The target is a bacterial protein containing a cyclophilin TM1367-like domain. Its site is a patch of strands and neighbouring loops rich in aromatic side chains, and the binder is a 116-residue nanobody.

Target sequence: MPTPIRIVIKNLTLRAELNDSETAQAIASALPIESKANWWGDEIYFSTSVACDPAADARAEFEVGELGYWPPANAFCIFYGPTPISNGGKPKMANRGNPIGWVSDDTEKLHKLNKAATVRVELDQPEEEVSDGDC

Starting nanobody: EVQLVESGGGLVQAGGSLRLFCAASGFIPGVFLDAWLRQAPGKRREWVALILDEPYTWYADSVKDRFTISRDNAKNTVSLQMNSLKPEDTAIYFCARLIFDEGFLWGQGTQVTVSS

This is the structural model for those sequences.
Amino acid sequence: MPTPIRIVIKNLTLRAELNDSETAQAIASALPIESKANWWGDEIYFSTSVACDPAADARAEFEVGELGYWPPANAFCIFYGPTPISNGGKPKMANRGNPIGWVSDDTEKLHKLNKAATVRVELDQPEEEVSDGDC
Amino acid sequence: EVQLVESGGGLVQAGGSLRLFCAASGFIPGVFLDAWLRQAPGKRREWVALILDEPYTWYADSVKDRFTISRDNAKNTVSLQMNSLKPEDTAIYFCARLIFDEGFLWGQGTQVTVSS
């Protein structure tokens, strides 16, 4: 099951989903995460406490709006346009990383962020009701 | 404060070779990526080559098979071997280093001029 999250950078809040991959589930279990945002072209990235190896589906090319995980720095990556090594306009990671999900909102707002920001990622769910259906 | 210092630039004839070096002025823990960039007059700075701890390298198409990036961890240096140089390789060359939680550090640059 995809895991809904929200990504908060300054006053911008983006809804997103983590996929069912092992890497994405490890990140979901570590939420909330707060870190210093860094930029590399049209990519925002930040380190996490989550250590994962490259996945079987790790790849270098990503899509606009896709989320990635970069094992060398344990980094959560948000792609919203080309990176400095991109060919043909697609986001490209330095070597390869694990696909972990997608931003659900329009990513165009990310082009307007000032650099040097704190990023926070947290579960995006309503207040939990007491509804475990077991006796 | 850690500083990156480039050396090895200069004037060279087309078809010639140069080797650039980048040294850090101290120990830098958490280095993930080293790179060389260049900026020609009137152009945007472009990424030329990068190297990671897993022996992965990447090169821009314009320099592939002519340039080789290398890392010497014992000397805390990164080098760029540039062969078969062309006038369009003329630029200020910068090294860059990705540091955990600090982002990229850049050096001051070294001029490479390739005459025809």
């Amino acid at each position: 099951m995809p895991t809904p999250i929200r990504i908060v950078i300054k006053n911008l809040t983006l809804r997103a989903e983590l996929n069912d991959s092992e890497t994405a589930q490890a990140i979901a279990s570590a939420l909330p995460i707060e870190s210093k945002a860094n930029w590399w072209g049209d990519e925002i990235y930040f380190s996490t406490s989550v250590a994962c190896d490259p996945a079987a589906d790790a790849r270098a090319e990503f899509e606009v709006g896709e989320l990635g995980y970069w094992p060398p720095a344990n980094a959560f990556c948000i792609f919203y346009g080309p990176t400095p090594i991109s060919n043909g306009g697609k986001p490209k990671m330095a070597n390869r990383g694990n696909p972990i999900g997608w931003v659900s909102d329009d990513t165009e707002k990310l082009h307007k962020l000032n650099k040097a920001a704190t990023v926070r990622v947290e579960l995006d769910q309503p207040e939990e009701e007491v509804s475990d259906g077991d006796c | 404060e850690v500083q990156l210092v480039e050396s090895g630039g200069g004037l060279v004839q087309a078809g010639g070779s140069l080797r650039l070096f980048c040294a850090a002025s101290g120990f830098i823990p958490g280095v993930f990526l080293d790179a060389w960039l260049r900026q020609a007059p009137g152009k945007r700075r472009e990424w030329v080559a990068l190297i990671l701890d897993e022996p992965y390298t990447w090169y821009a198409d314009s320099v592939k098979d002519r340039f080789t990036i290398s890392r010497d961890n014992a000397k805390n240096t990164v080098s760029l071997q540039m062969n078969s140089l062309k006038p369009e390789d003329t630029a200020i060359y910068f090294c860059a280093r990705l540091i955990f939680d600090e982002g990229f550090l850049w050096g001051q640059g070294t001029q490479v001029t390739v005459s025809s």

Numbering runs sequentially along each chain and follows no antibody scheme. All structures and binding outcomes here are computational estimates, and none has been measured.

At the start, the nanobody's CDR1 loop lies against the target's Pro72 and Ala73, CDR2 against Trp70, Ile85 and Asn95, and CDR3 against Trp40 and Ser47. Every swap is made in the nanobody, and each mutant is compared with the incumbent, the best design so far.

What happens if CDR3's leucine 98 goes to arginine? The mutant comes out far behind in the prediction. The leucine only grazes the target's Tyr45 and Trp70, and the arginine version cannot be placed reliably. A long, charged side chain may be hard to accommodate beside those rings.

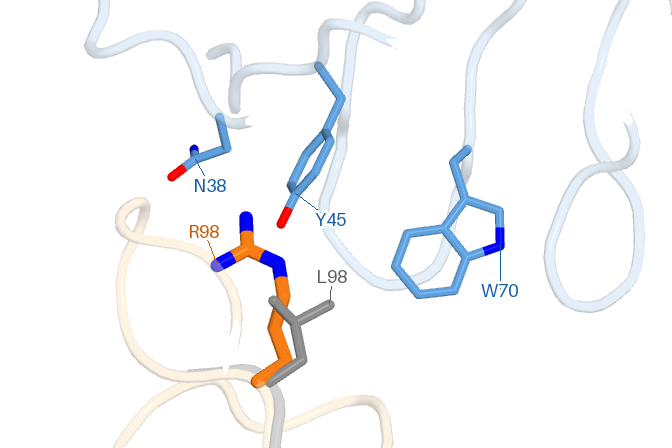
Leucine 98 (gray) to arginine (orange), overlaid on the earlier pose beside the target's Asn38, Tyr45 and Trp70 (blue). In every panel, a dashed line is a polar contact in that particular model; only those that persist from model to model count as bonds in the text.

How about proline 29 to serine in CDR1, together with phenylalanine 104 to glutamate in CDR3? The pair underperforms in silico. The proline has no consistent contact, the phenylalanine rests on the target's Trp40, and the mutant yields no dependable pose. Trading an aromatic contact for a charge is a plausible cause, but the swaps are not separated.

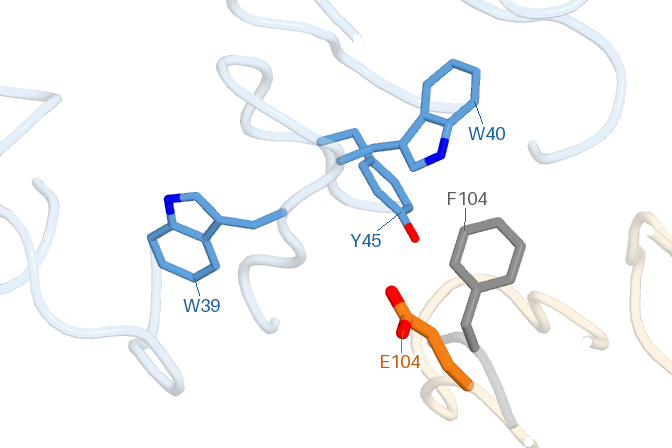
Phenylalanine 104 to glutamate, overlaid on the earlier pose near the target's Trp39, Trp40 and Tyr45.

What does leucine 52 to valine do in CDR2? It is predicted to bind far better and becomes the incumbent. Both side chains touch the target's Trp70 and Asn95. Elsewhere, the nanobody's Leu50 gains contact with Trp40, while its Phe100 eases away from Ser47. The shorter valine may let the surfaces settle together more comfortably.

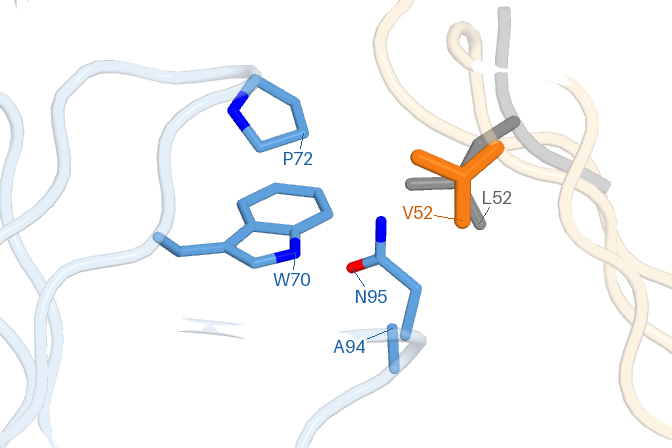
Leucine 52 to valine, with the target's Trp70, Pro72, Ala94 and Asn95.

And glycine 103 to lysine, in CDR3? The predicted effect is strongly negative. The glycine just brushes the target's Tyr45, and with lysine no convincing pose emerges. There may be little room here for a side chain.

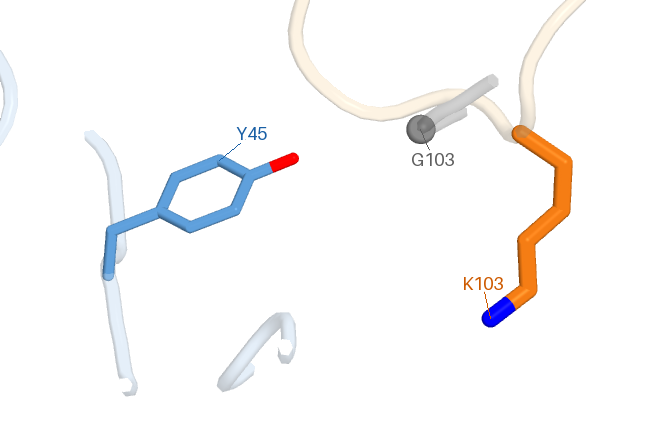
Glycine 103 to lysine, beside the target's Tyr45.

Where does phenylalanine 100 to serine, also in CDR3, leave us? This mutant outperforms the incumbent in silico and replaces it. The phenylalanine hardly reaches the target's Ser47, and the serine has no regular partner. No new contact explains the gain, though a large hydrophobic ring with little to cover may be a burden.

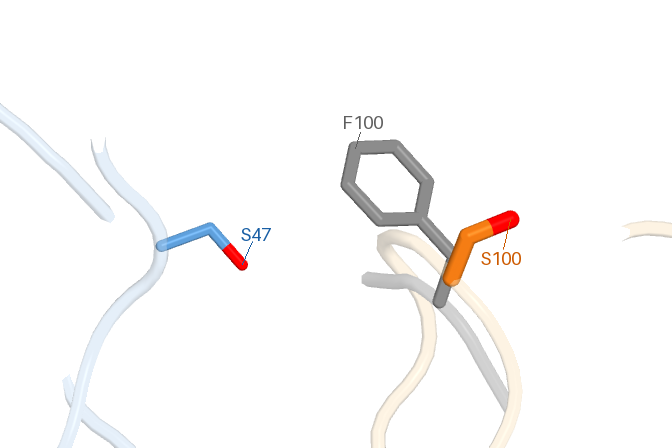
Phenylalanine 100 to serine, near the target's Ser47.

Suppose CDR1's leucine 33 goes to phenylalanine? It is predicted to bind worse. The leucine sits against the target's Trp70, whereas the phenylalanine reaches Trp40 and Ala94 as well. Touching more residues need not mean fitting better, and the ring may crowd the interface.

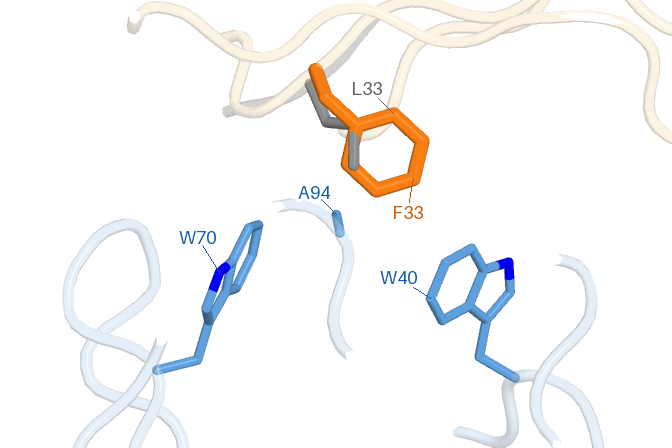
Leucine 33 to phenylalanine, among the target's Trp40, Trp70 and Ala94.

What follows from tyrosine 56 to valine in CDR2? The mutant falls behind in the prediction. The tyrosine lies against the target's Ala94 and Asn95 and hydrogen-bonds to the backbone of Ala94. Valine keeps only the Asn95 contact, so the loss of reach and of that bond probably accounts for the drop.

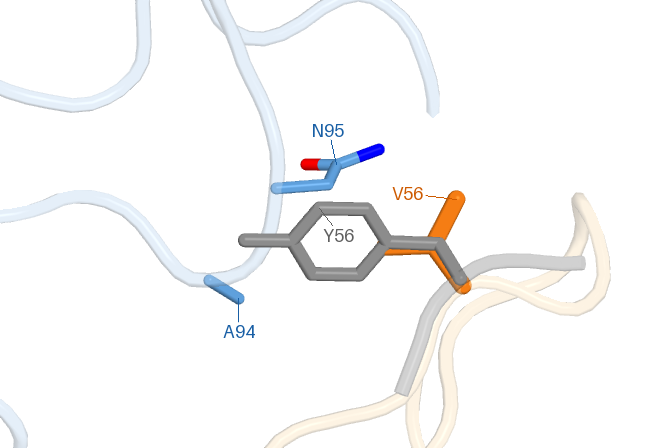
Tyrosine 56 to valine, next to the target's Ala94 and Asn95.

How does phenylalanine 32 to isoleucine fare in CDR1? The prediction is essentially unchanged, and the incumbent stays. Both side chains cover the target's Trp70, Pro72 and Ala73, which suggests this patch does not require an aromatic partner.

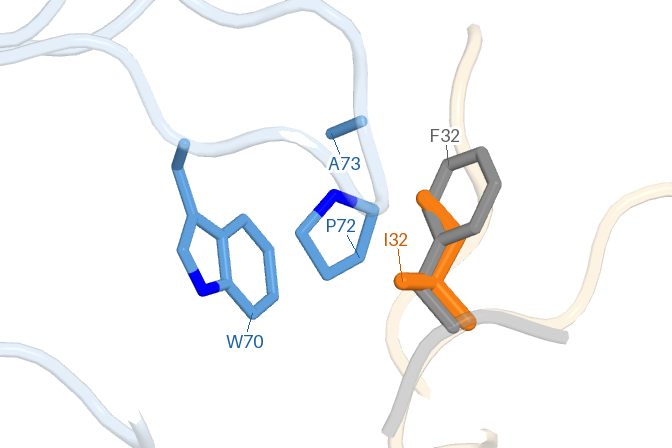
Phenylalanine 32 to isoleucine, against the target's Trp70, Pro72 and Ala73.

What about glycine 103 to arginine? It underperforms badly in silico. The glycine skims the target's Asn38 and Tyr45, while the arginine mutant, like the lysine one, finds no reliable pose. Both residues are long and positive, so size, charge or the loss of glycine's backbone flexibility could be responsible.

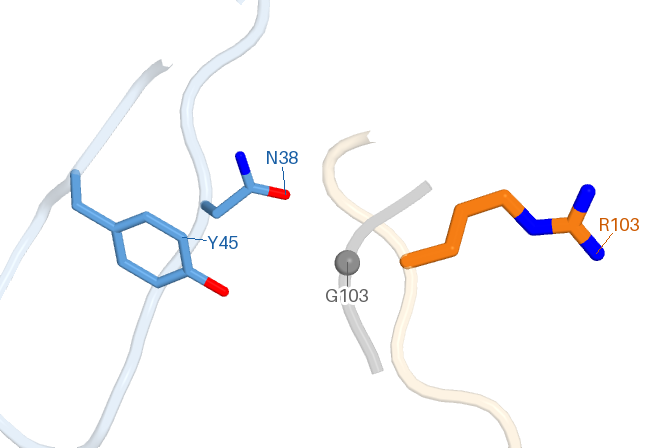
Glycine 103 to arginine, overlaid on the earlier pose by the target's Asn38 and Tyr45.

What if phenylalanine 32 to isoleucine is paired with tryptophan 58 to phenylalanine in CDR2? The combination is predicted to bind far worse. Position 58 still meets the target's Ile85, but the nanobody shifts: Ile32 retains only Ala73, and its Tyr56 loses the target's Ala94. Since the isoleucine alone makes little difference, suspicion falls on position 58, at least in this pairing. Tryptophan's broader ring may help hold the nanobody's orientation.

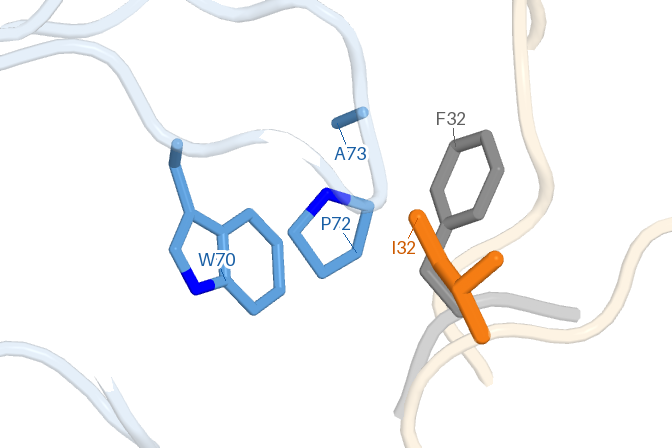
Phenylalanine 32 to isoleucine in the double mutant, with the target's Trp70, Pro72 and Ala73.

Now, what of phenylalanine 32 to glycine along with leucine 98 to histidine? This mutant comes out ahead in the prediction and takes over as the incumbent. The glycine gives up the target's Trp70, Pro72 and Ala73, but the nanobody's neighbouring Val31 picks them up, while its Val52 loses Trp70. Where Leu98 leans on Trp70, the histidine lies against both Trp70 and Tyr45 and hydrogen-bonds to the tyrosine. A compact polar ring may suit this aromatic spot in a way arginine does not, though neither swap can be credited alone.

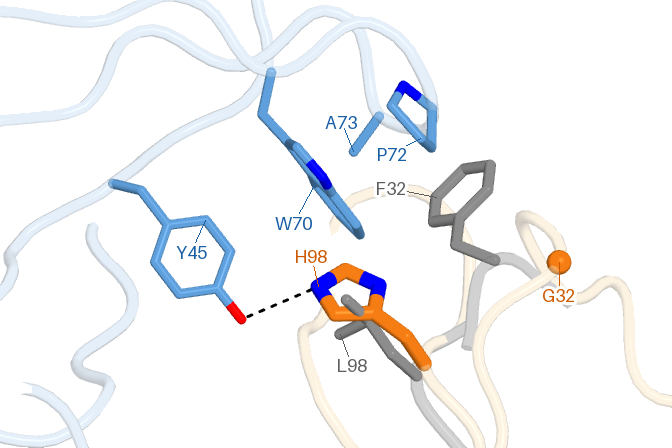
Leucine 98 to histidine and phenylalanine 32 to glycine, with the target's Tyr45, Trp70, Pro72 and Ala73.

What comes of phenylalanine 104 to leucine? The predicted effect is negative. The phenylalanine's contact with the target's Trp40 gives way to a faint touch on Tyr45, and the nanobody's Leu50 loses Trp40 too. Hydrophobicity alone seems insufficient, and the flat ring may be what counts.

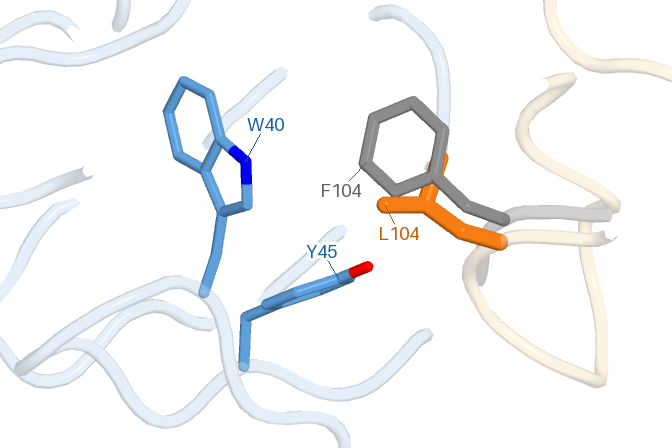
Phenylalanine 104 to leucine, near the target's Trp40 and Tyr45.

And if CDR2's leucine 50 goes to proline? The mutant lands far behind in the prediction. The leucine spans the target's Trp40, Ile85 and Ala94, while the proline version cannot be positioned with any certainty. Proline has less reach and restricts the backbone, which may distort this part of the nanobody.

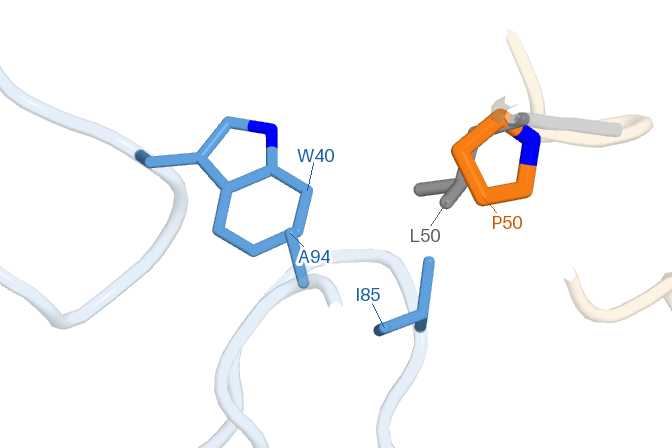
Leucine 50 to proline, overlaid on the earlier pose among the target's Trp40, Ile85 and Ala94.

How does leucine 50 to valine compare with the incumbent? It is predicted to bind worse. The valine loses the target's Trp40 and Ala94 and scarcely reaches Ile85. The same shortening that helps at position 52 apparently leaves a gap here.

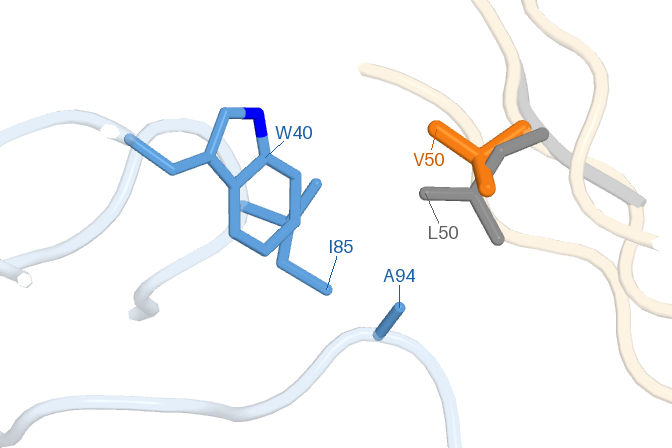
Leucine 50 to valine, with the target's Trp40, Ile85 and Ala94.

What is the effect of tyrosine 56 to aspartate with phenylalanine 104 to methionine? The pair underperforms in silico. The aspartate stays against the target's Asn95 and hydrogen-bonds to it, but loses Ala94, and the methionine loses Trp40 without finding another partner. The nanobody's Val31 also leaves Trp70, Pro72 and Ala73, while its Val52 picks up Trp70 and Pro72. Either swap could be responsible, since each removes a ring whose replacement is also unfavourable in a single mutant.

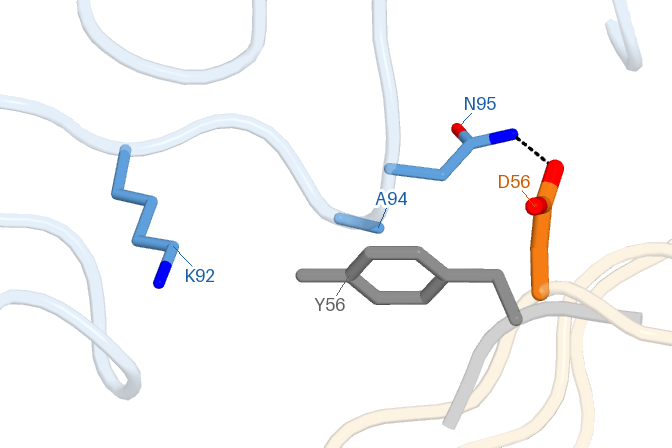
Tyrosine 56 to aspartate, near the target's Lys92, Ala94 and Asn95.

The best design overall carries leucine 52 to valine, phenylalanine 100 to serine, phenylalanine 32 to glycine and leucine 98 to histidine. It is predicted to bind far better than the starting nanobody, and its interface is modelled with confidence.

Final nanobody: EVQLVESGGGLVQAGGSLRLFCAASGFIPGVGLDAWLRQAPGKRREWVALIVDEPYTWYADSVKDRFTISRDNAKNTVSLQMNSLKPEDTAIYFCARHISDEGFLWGQGTQVTVSS

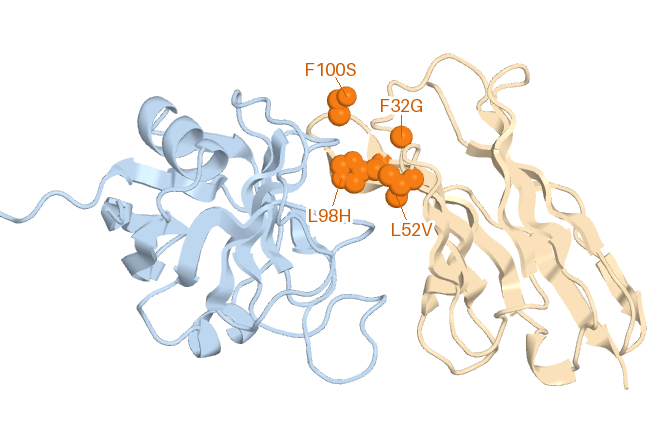
The final complex, with the target in pale blue, the nanobody in pale orange and the side chains that differ from the start as orange spheres.

So what does this target want? The predictions favour hydrophobic cover of its Trp40 and Ile85, using the nanobody's aromatic Phe104 and Trp58 and a leucine at 50 long enough to span both. Its Ala94 and Asn95 suit a tyrosine at 56 and a compact valine at 52. Its Trp70 takes modest aliphatic partners, Val31 and Leu33, along with His98, which hydrogen-bonds to the target's Tyr45 and is favoured together with glycine at 32. Position 100 does better small and polar.

The model also has framework Trp47 against the target's Trp40 and Pro84, Asp101 hydrogen-bonded to its Ser47, and Glu54 in a salt bridge with its Arg96, though no swap tests these. On the nanobody, the predictions argue against arginine at 98, long positive side chains at 103, a phenylalanine at 33, proline or valine at 50, and giving up or shrinking the rings at 56, 104 and probably 58.